Substitutions in a minibinder against a RelE/ParE family toxin

The target was a bacterial RelE/ParE family toxin from a type II toxin-antitoxin system. Its site comprised an exposed strand near the N terminus and the helices beside it, with nonpolar side chains bordered by charged ones.

Target sequence: MRYEVVITRSAERELKSLSVAVAQRIGDRLRALANGQHPGQARRLKGSANFRLRVGDYRVIYTVEDQSRRVTILAIGHRRDVYKDR

Starting binder, 92 residues: MDIVKFKFEEDGDNPRLVLFVGENASDKEEKAGLLLLFIMANKRVRKELKKLSKKEREKIMKELFDIVYDNLDKYSPDELVDLVLEEVKKNQ

Co-folded model of the target and the binder:
Amino acid sequence: MRYEVVITRSAERELKSLSVAVAQRIGDRLRALANGQHPGQARRLKGSANFRLRVGDYRVIYTVEDQSRRVTILAIGHRRDVYKDR
Amino acid sequence: MDIVKFKFEEDGDNPRLVLFVGENASDKEEKAGLLLLFIMANKRVRKELKKLSKKEREKIMKELFDIVYDNLDKYSPDELVDLVLEEVKKNQ
Repeated sequence: MRYEVVITRSAERELKSLSVAVAQRIGDRLRALANGQHPGQARRLKGSANFRLRVGDYRVIYTVEDQSRRVTILAIGHRRDVYKDR
Repeated sequence: MDIVKFKFEEDGDNPRLVLFVGENASDKEEKAGLLLLFIMANKRVRKELKKLSKKEREKIMKELFDIVYDNLDKYSPDELVDLVLEEVKKNQ
């Protein structure tokens, strides 16, 4: 399967504070989604699918564009910040 | 033929790194690509990469991928960041 992955600047800022082990787990979940094990509950936002993952104490917000098969990581939030980002 | 490939896209003032994963990529190749994508979010790595031209950055990405692919089961993630940084600096 062919797909693309890109990380926004906002998500990059959050990633630099993560352990690489957590980042690997996020990557593993994105692989499963990109390989068509249906992230399919994601809803369109401005022509893109929006989806949420939970990885340990983190939440990952991403979109998937079906035509280009591009996964865009929009944001990563720590559960400790849940009071702010609910 | 490309198994794993990286490109920098223009995105306003800040180019962003795009990872392409081909249909024939193995699980290890895919993991190495994703891991490198995340390593590239490291501020130290991005700072050094900006010193290279777009063409130079795209050329070096294959070498960076090979470093991660060959070493991901031998070294800690922090050590992989340092290996990647060393390679980027050599190409300045």

The binder's second strand paired with the target's exposed strand, and its first helix lay against the target's helices. All structures and outcomes here were computed by modelling, and none was measured in the laboratory.

The first step, L34Y, replaced a first-helix leucine that packed against the target's Val5, Gly27 and Arg31. The variant ranked far worse, and no reliable complex was predicted. The larger ring may have been hard to accommodate in this starting design.

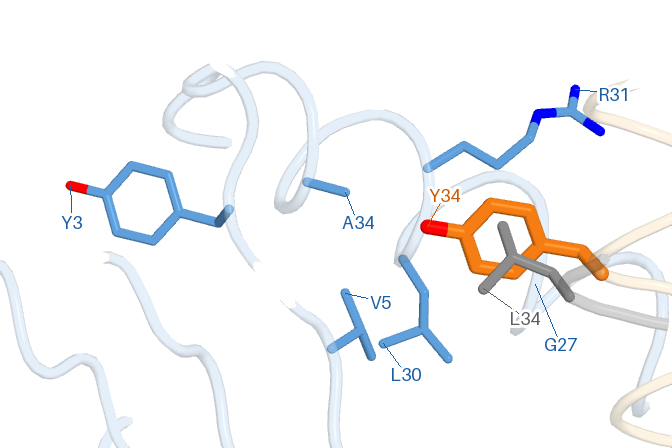
L34Y near target Val5, Gly27 and Arg31, with the old side chain gray, the new one orange and target residues blue. Only one of the repeated predictions is pictured each time, with dashes for its possible hydrogen bonds; the text goes by what most predictions agree on, which may be fewer bonds.

Next came L35W and R46F. The binder's Leu35 grazed the target's Val20 and Gln24, while Arg46, in the second helix, formed a salt bridge with Glu12. This pair also ranked far worse, leaving the binding mode uncertain. Bulk at position 35 or an aromatic ring facing a charged residue could have been responsible.

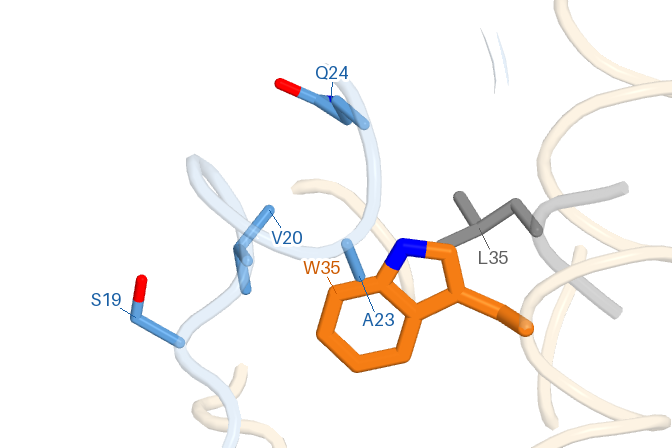
L35W beside target Val20, Ala23 and Gln24.

N14D and F38M changed a loop asparagine resting on the target's Arg9 and a first-helix phenylalanine touching Ile7, Leu15, Ala23, Gly27 and Ile73. The ranking barely moved, and neither was kept. Asp14 made a backbone hydrogen bond to Arg9, while Met38 still reached Ile7, Leu15 and Ala23, suggesting that this nonpolar patch did not require a ring.

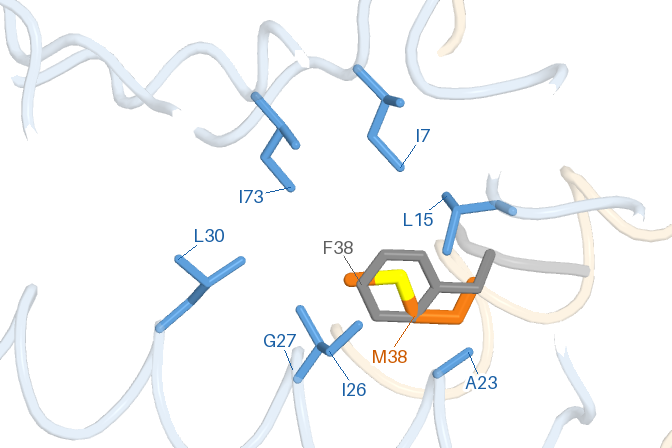
F38M among target Ile7, Leu15, Ala23 and Ile73.

The following step combined R16D with G22W. Arg16, on the binder's second strand, lay against the target's Val6 and near the like-charged Arg70; Gly22, in the loop beyond, hardly touched Met1. The result ranked far worse, with no dependable placement. Aspartate might have relieved the repulsion, but it favors strands poorly, and tryptophan may have strained the loop.

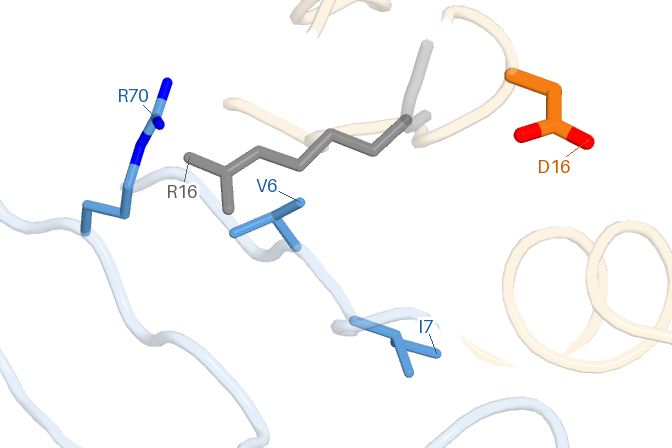
R16D, overlaid on the earlier pose, near target Val6, Ile7 and Arg70.

K7Y, E23D and F38M were then made together. Lys7, on the binder's first strand, had no lasting target contact, loop residue Glu23 packed against the target's Met1 and Arg2, and Phe38 occupied the nonpolar patch. This variant ranked better and became the best design so far. Tyr7 hydrogen-bonded to the target's Glu4 and Arg70, Asp23 bonded to the backbone of Arg2, and Met38 preserved most of the packing. The new polar bonds plausibly helped, although no substitution was isolated.

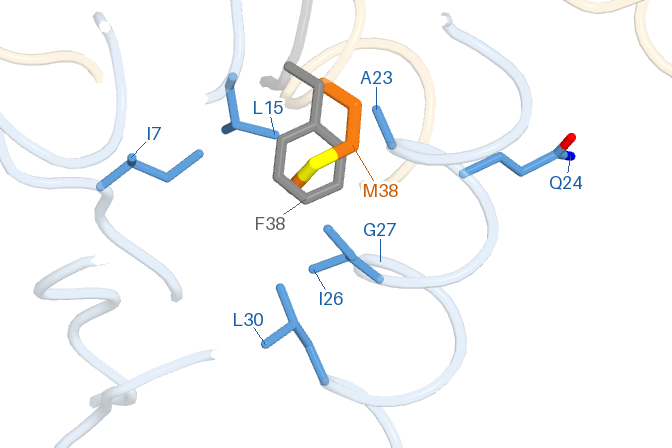
F38M facing target Ile7, Leu15, Ala23 and Gly27.

On this background, where Leu34 packed only against the target's Arg31, L34Y was tried again. It ranked worse and was dropped. The ring reached Val5 and Leu30 as well, but the strand pairing shifted: the binder's Leu17 gained a backbone bond to Ile7 while Val21 lost its bond to Tyr3. Tyr7 also lost its bond to the target's Arg70. These losses may have outweighed the added packing.

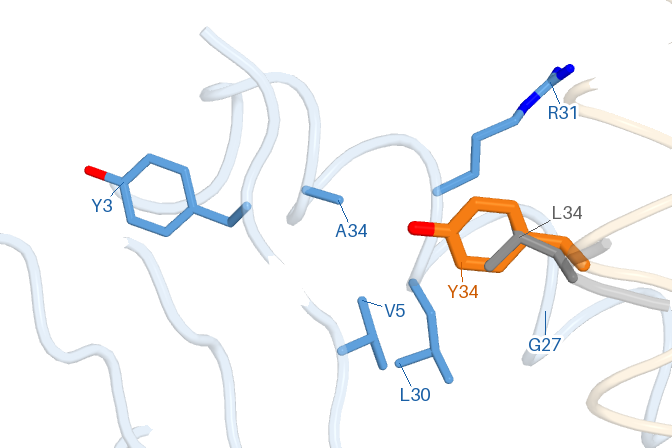
L34Y alongside target Val5, Leu30 and Arg31.

Another step paired L34Y, at the same Arg31 contact, with F8Y, at a first-strand position without steady target contact. The pair ranked better, and both were carried forward. Tyr34 again packed against the target's Val5, Leu30 and Arg31, and the Leu17 backbone bond reappeared, this time without the loss at Val21. Only F8Y distinguished this variant from the preceding one, yet Tyr8 made no steady contact either. Its effect was presumably indirect, perhaps through the binder's own fold.

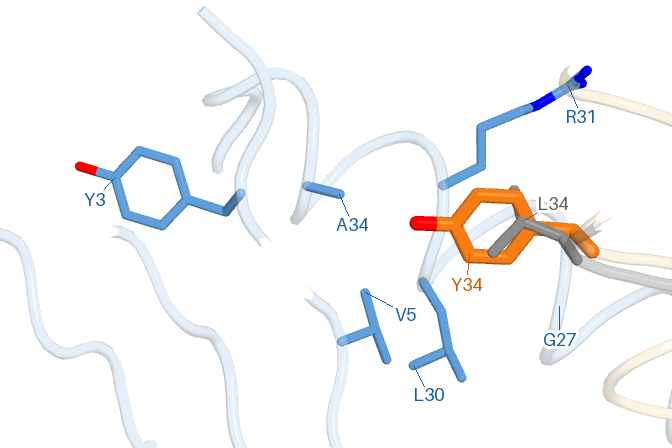
L34Y with target Tyr3, Val5, Leu30 and Arg31.

Y7R, E30K and A41W followed. Tyr7 bonded to the target's Glu4; in the first helix, Glu30 formed a salt bridge with Arg2 and touched Arg31 and Asn35, and Ala41 sat against Leu15. The trio ranked far worse and gave no trustworthy complex. Lysine between two target arginines was a likely liability, as was tryptophan in an alanine's space.

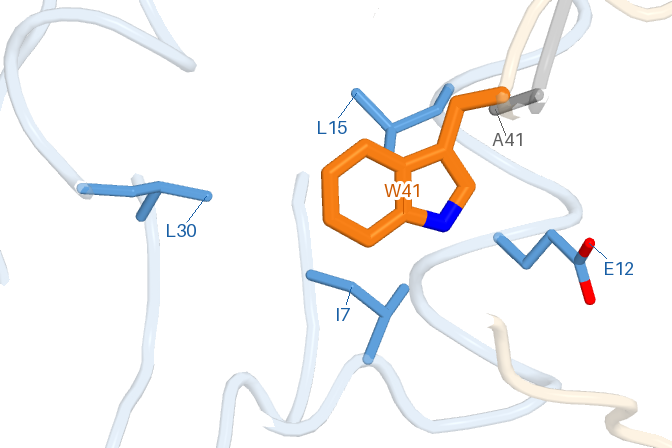
A41W, overlaid on the earlier pose, near target Ile7, Glu12 and Leu15.

F20L, E30W and Y34H altered the second-strand phenylalanine lying on the target's Glu4, the glutamate paired with Arg2, and the tyrosine against Val5, Leu30 and Arg31. Again the variant ranked far worse, with its position unresolved. Losing the acid or shrinking the ring at position 34 could each have mattered.

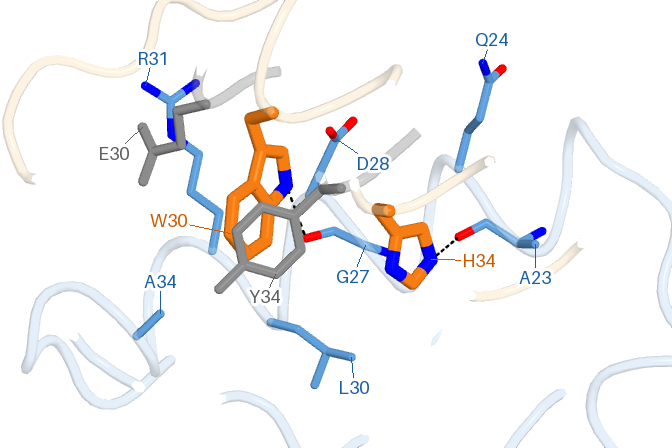
Y34H and E30W near target Gly27, Leu30 and Arg31.

R46N was tested alone. Arg46 formed a salt bridge with the target's Glu12 but also pressed against the positively charged Lys16. The substitution ranked better and joined the best design so far. Asn46 hydrogen-bonded to both residues, and the binder's Lys50 took over the salt bridge, though it too lay near Lys16. A neutral amide probably suited these mixed charges because it can both donate and accept hydrogen bonds, which the phenylalanine tried earlier could not.

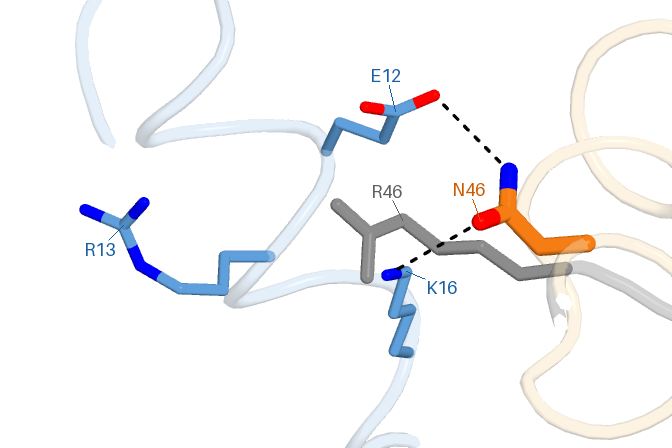
R46N beside target Glu12, Arg13 and Lys16.

E9S and E30R removed two acids: first-strand Glu9, paired with the target's Arg70, and Glu30, now paired with both Arg2 and Arg31. The variant ranked far worse, and the model could not place it with confidence. Every variant replacing Glu30 had fared similarly, consistent with a need for negative charge there, although each carried other substitutions.

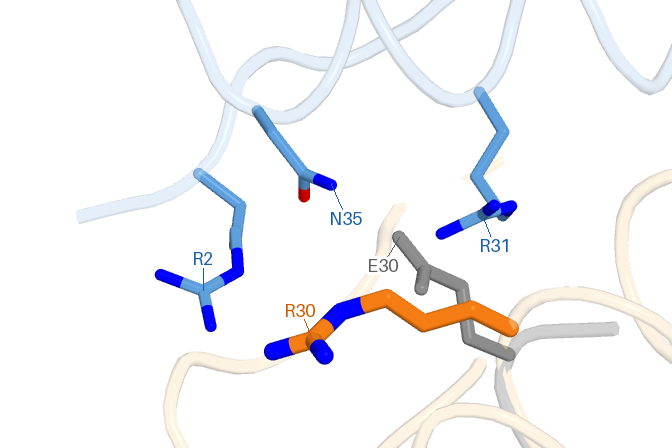
E30R near target Arg2, Arg31 and Asn35.

The next combination was K5R, F20K and L35V. The binder's first-strand Lys5 had no persistent contact, Phe20 lay on the target's Glu4, and Leu35 touched Gln24. It ranked better, and all three were retained. Arg5 still made no steady contact, Lys20 packed against Glu4, and Val35 added a backbone hydrogen bond to Gln24. Elsewhere, the binder's Ala25 gained a backbone bond to Arg2. A positive charge near Glu4 or a smaller side chain at position 35 may have helped, but their contributions could not be separated.

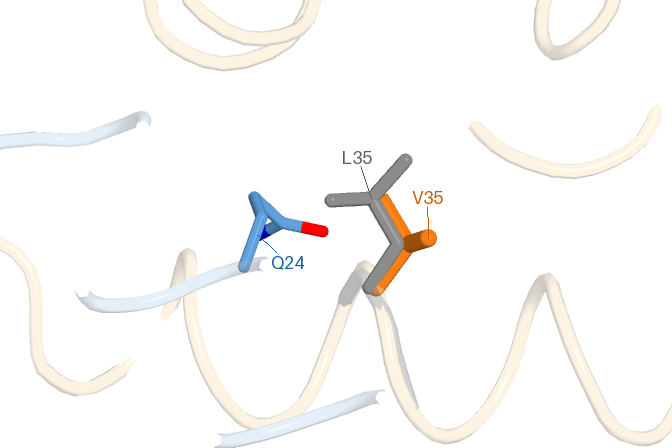
L35V next to target Gln24.

N14D, R16Q and P77A then changed Asn14, hydrogen-bonded to the target's Arg9; Arg16, lying on Val6 and Thr8; and fourth-helix Pro77, touching Gln24. The variant ranked about the same and was set aside. Asp14 lost the hydrogen bond, but all three positions kept their packing, suggesting some tolerance at these sites.

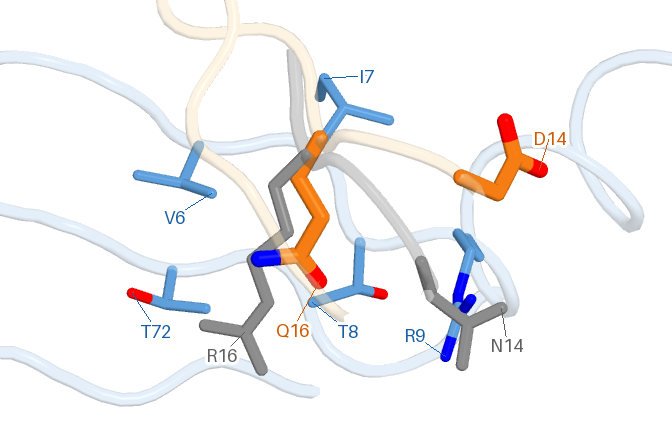
R16Q and N14D near target Val6, Thr8 and Arg9.

V18D and A25P targeted a second-strand valine packed against the target's Glu4 and Val6, and the loop alanine whose backbone bonded to Arg2. Together they ranked far worse, and no convincing complex emerged. Aspartate would put like charges together at Glu4, and proline could have distorted the loop.

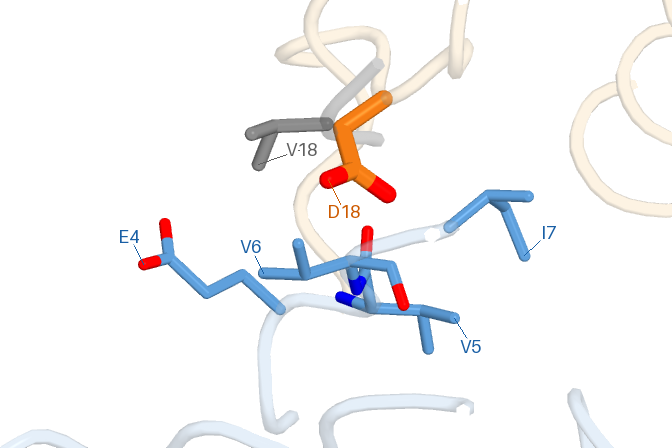
V18D, overlaid on the earlier pose, beside target Glu4 and Val6.

N14D was also made by itself, replacing the amide that bonded to and packed against the target's Arg9. The ranking was essentially unchanged, so Asn14 stayed. Asp14 only brushed Arg9, indicating that an opposite charge nearby did not guarantee a salt bridge.

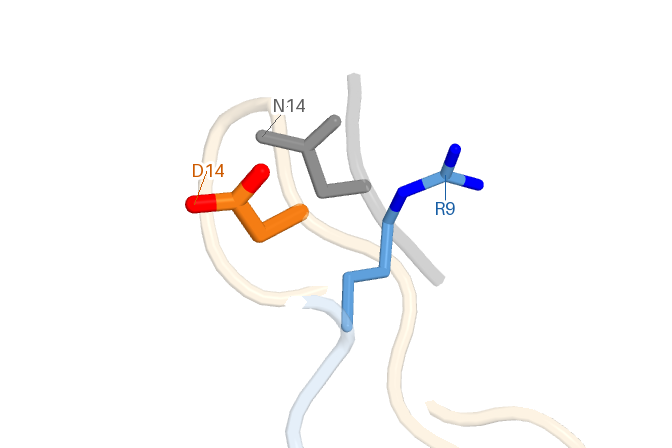
N14D near target Arg9.

Y7I and M38Q replaced the tyrosine bonded to the target's Glu4 and the methionine against Leu15, Ala23 and Gly27. This design ranked far worse. Ile7 of the binder made no steady contact, and Gln38 left Leu15 to lie against Ala23 and Gln24. The binder's Val35 lost its hold on Gln24, and Lys50 its salt bridge. Both the missing hydroxyl and an amide at the nonpolar patch were plausible causes.

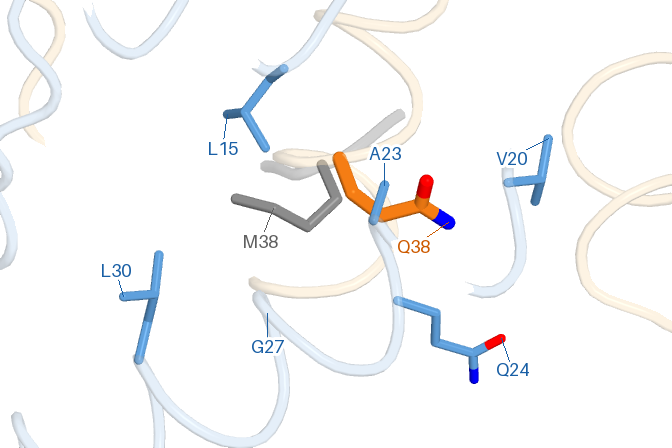
M38Q among target Leu15, Ala23 and Gln24.

N24R changed a loop asparagine that scarcely reached the target's Arg2. It ranked level with the best design so far and was not adopted. Arg24 was just as marginal, which probably explained why its charge mattered little.

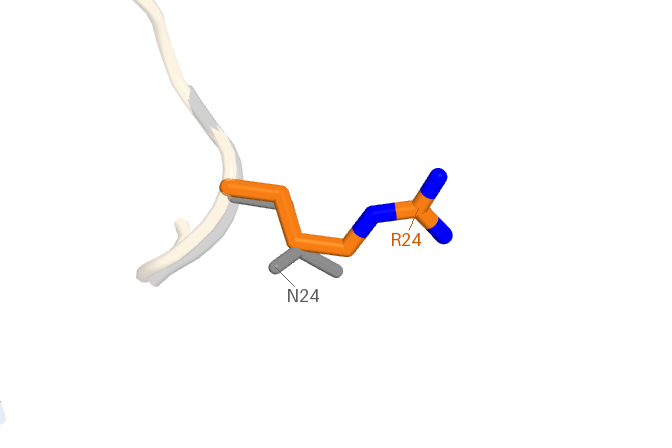
N24R, with no target residue close enough to be drawn.

The best design overall carried K5R, K7Y, F8Y, F20K, E23D, L34Y, L35V, F38M and R46N. It ranked far better than the start, with a confidently predicted interface.

Final sequence: MDIVRFYYEEDGDNPRLVLKVGDNASDKEEKAGYVLLMIMANKRVNKELKKLSKKEREKIMKELFDIVYDNLDKYSPDELVDLVLEEVKKNQ

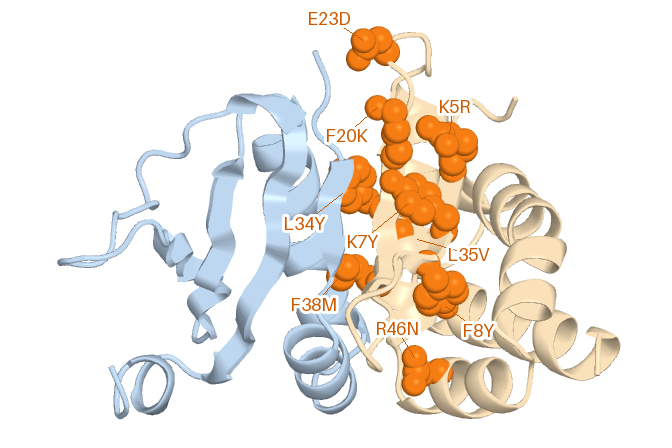
The final complex, with the target pale blue, the binder pale orange and the side chains that differ from the start as orange spheres.

The predictions favored a binder strand pairing through Leu17 and Leu19 with the target's Ile7 and Val5, with nonpolar Val18 against Val6 and the following loop bonded to Arg2. Along the first helix, they favored nonpolar side chains at positions 37 and 38 against the target's Ile7, Leu15 and Ala23, and small ones at 35 and 41. Tyr34 against Val5, Leu30 and Arg31 was favored only in company with Tyr8.

Around this core, the preferred designs matched the target's polar groups: Glu30 with Arg2 and Arg31, Glu9 with Arg70, Tyr7 and Lys20 with Glu4, and neutral Asn46 between Glu12 and Lys16. Binder positions 14 and 24 appeared tolerant. The predictions argued against replacing Glu30, putting acids in the pairing strand, making position 38 polar, or adding tryptophan at 22, 35 or 41, although each of these cautions rested on combined substitutions.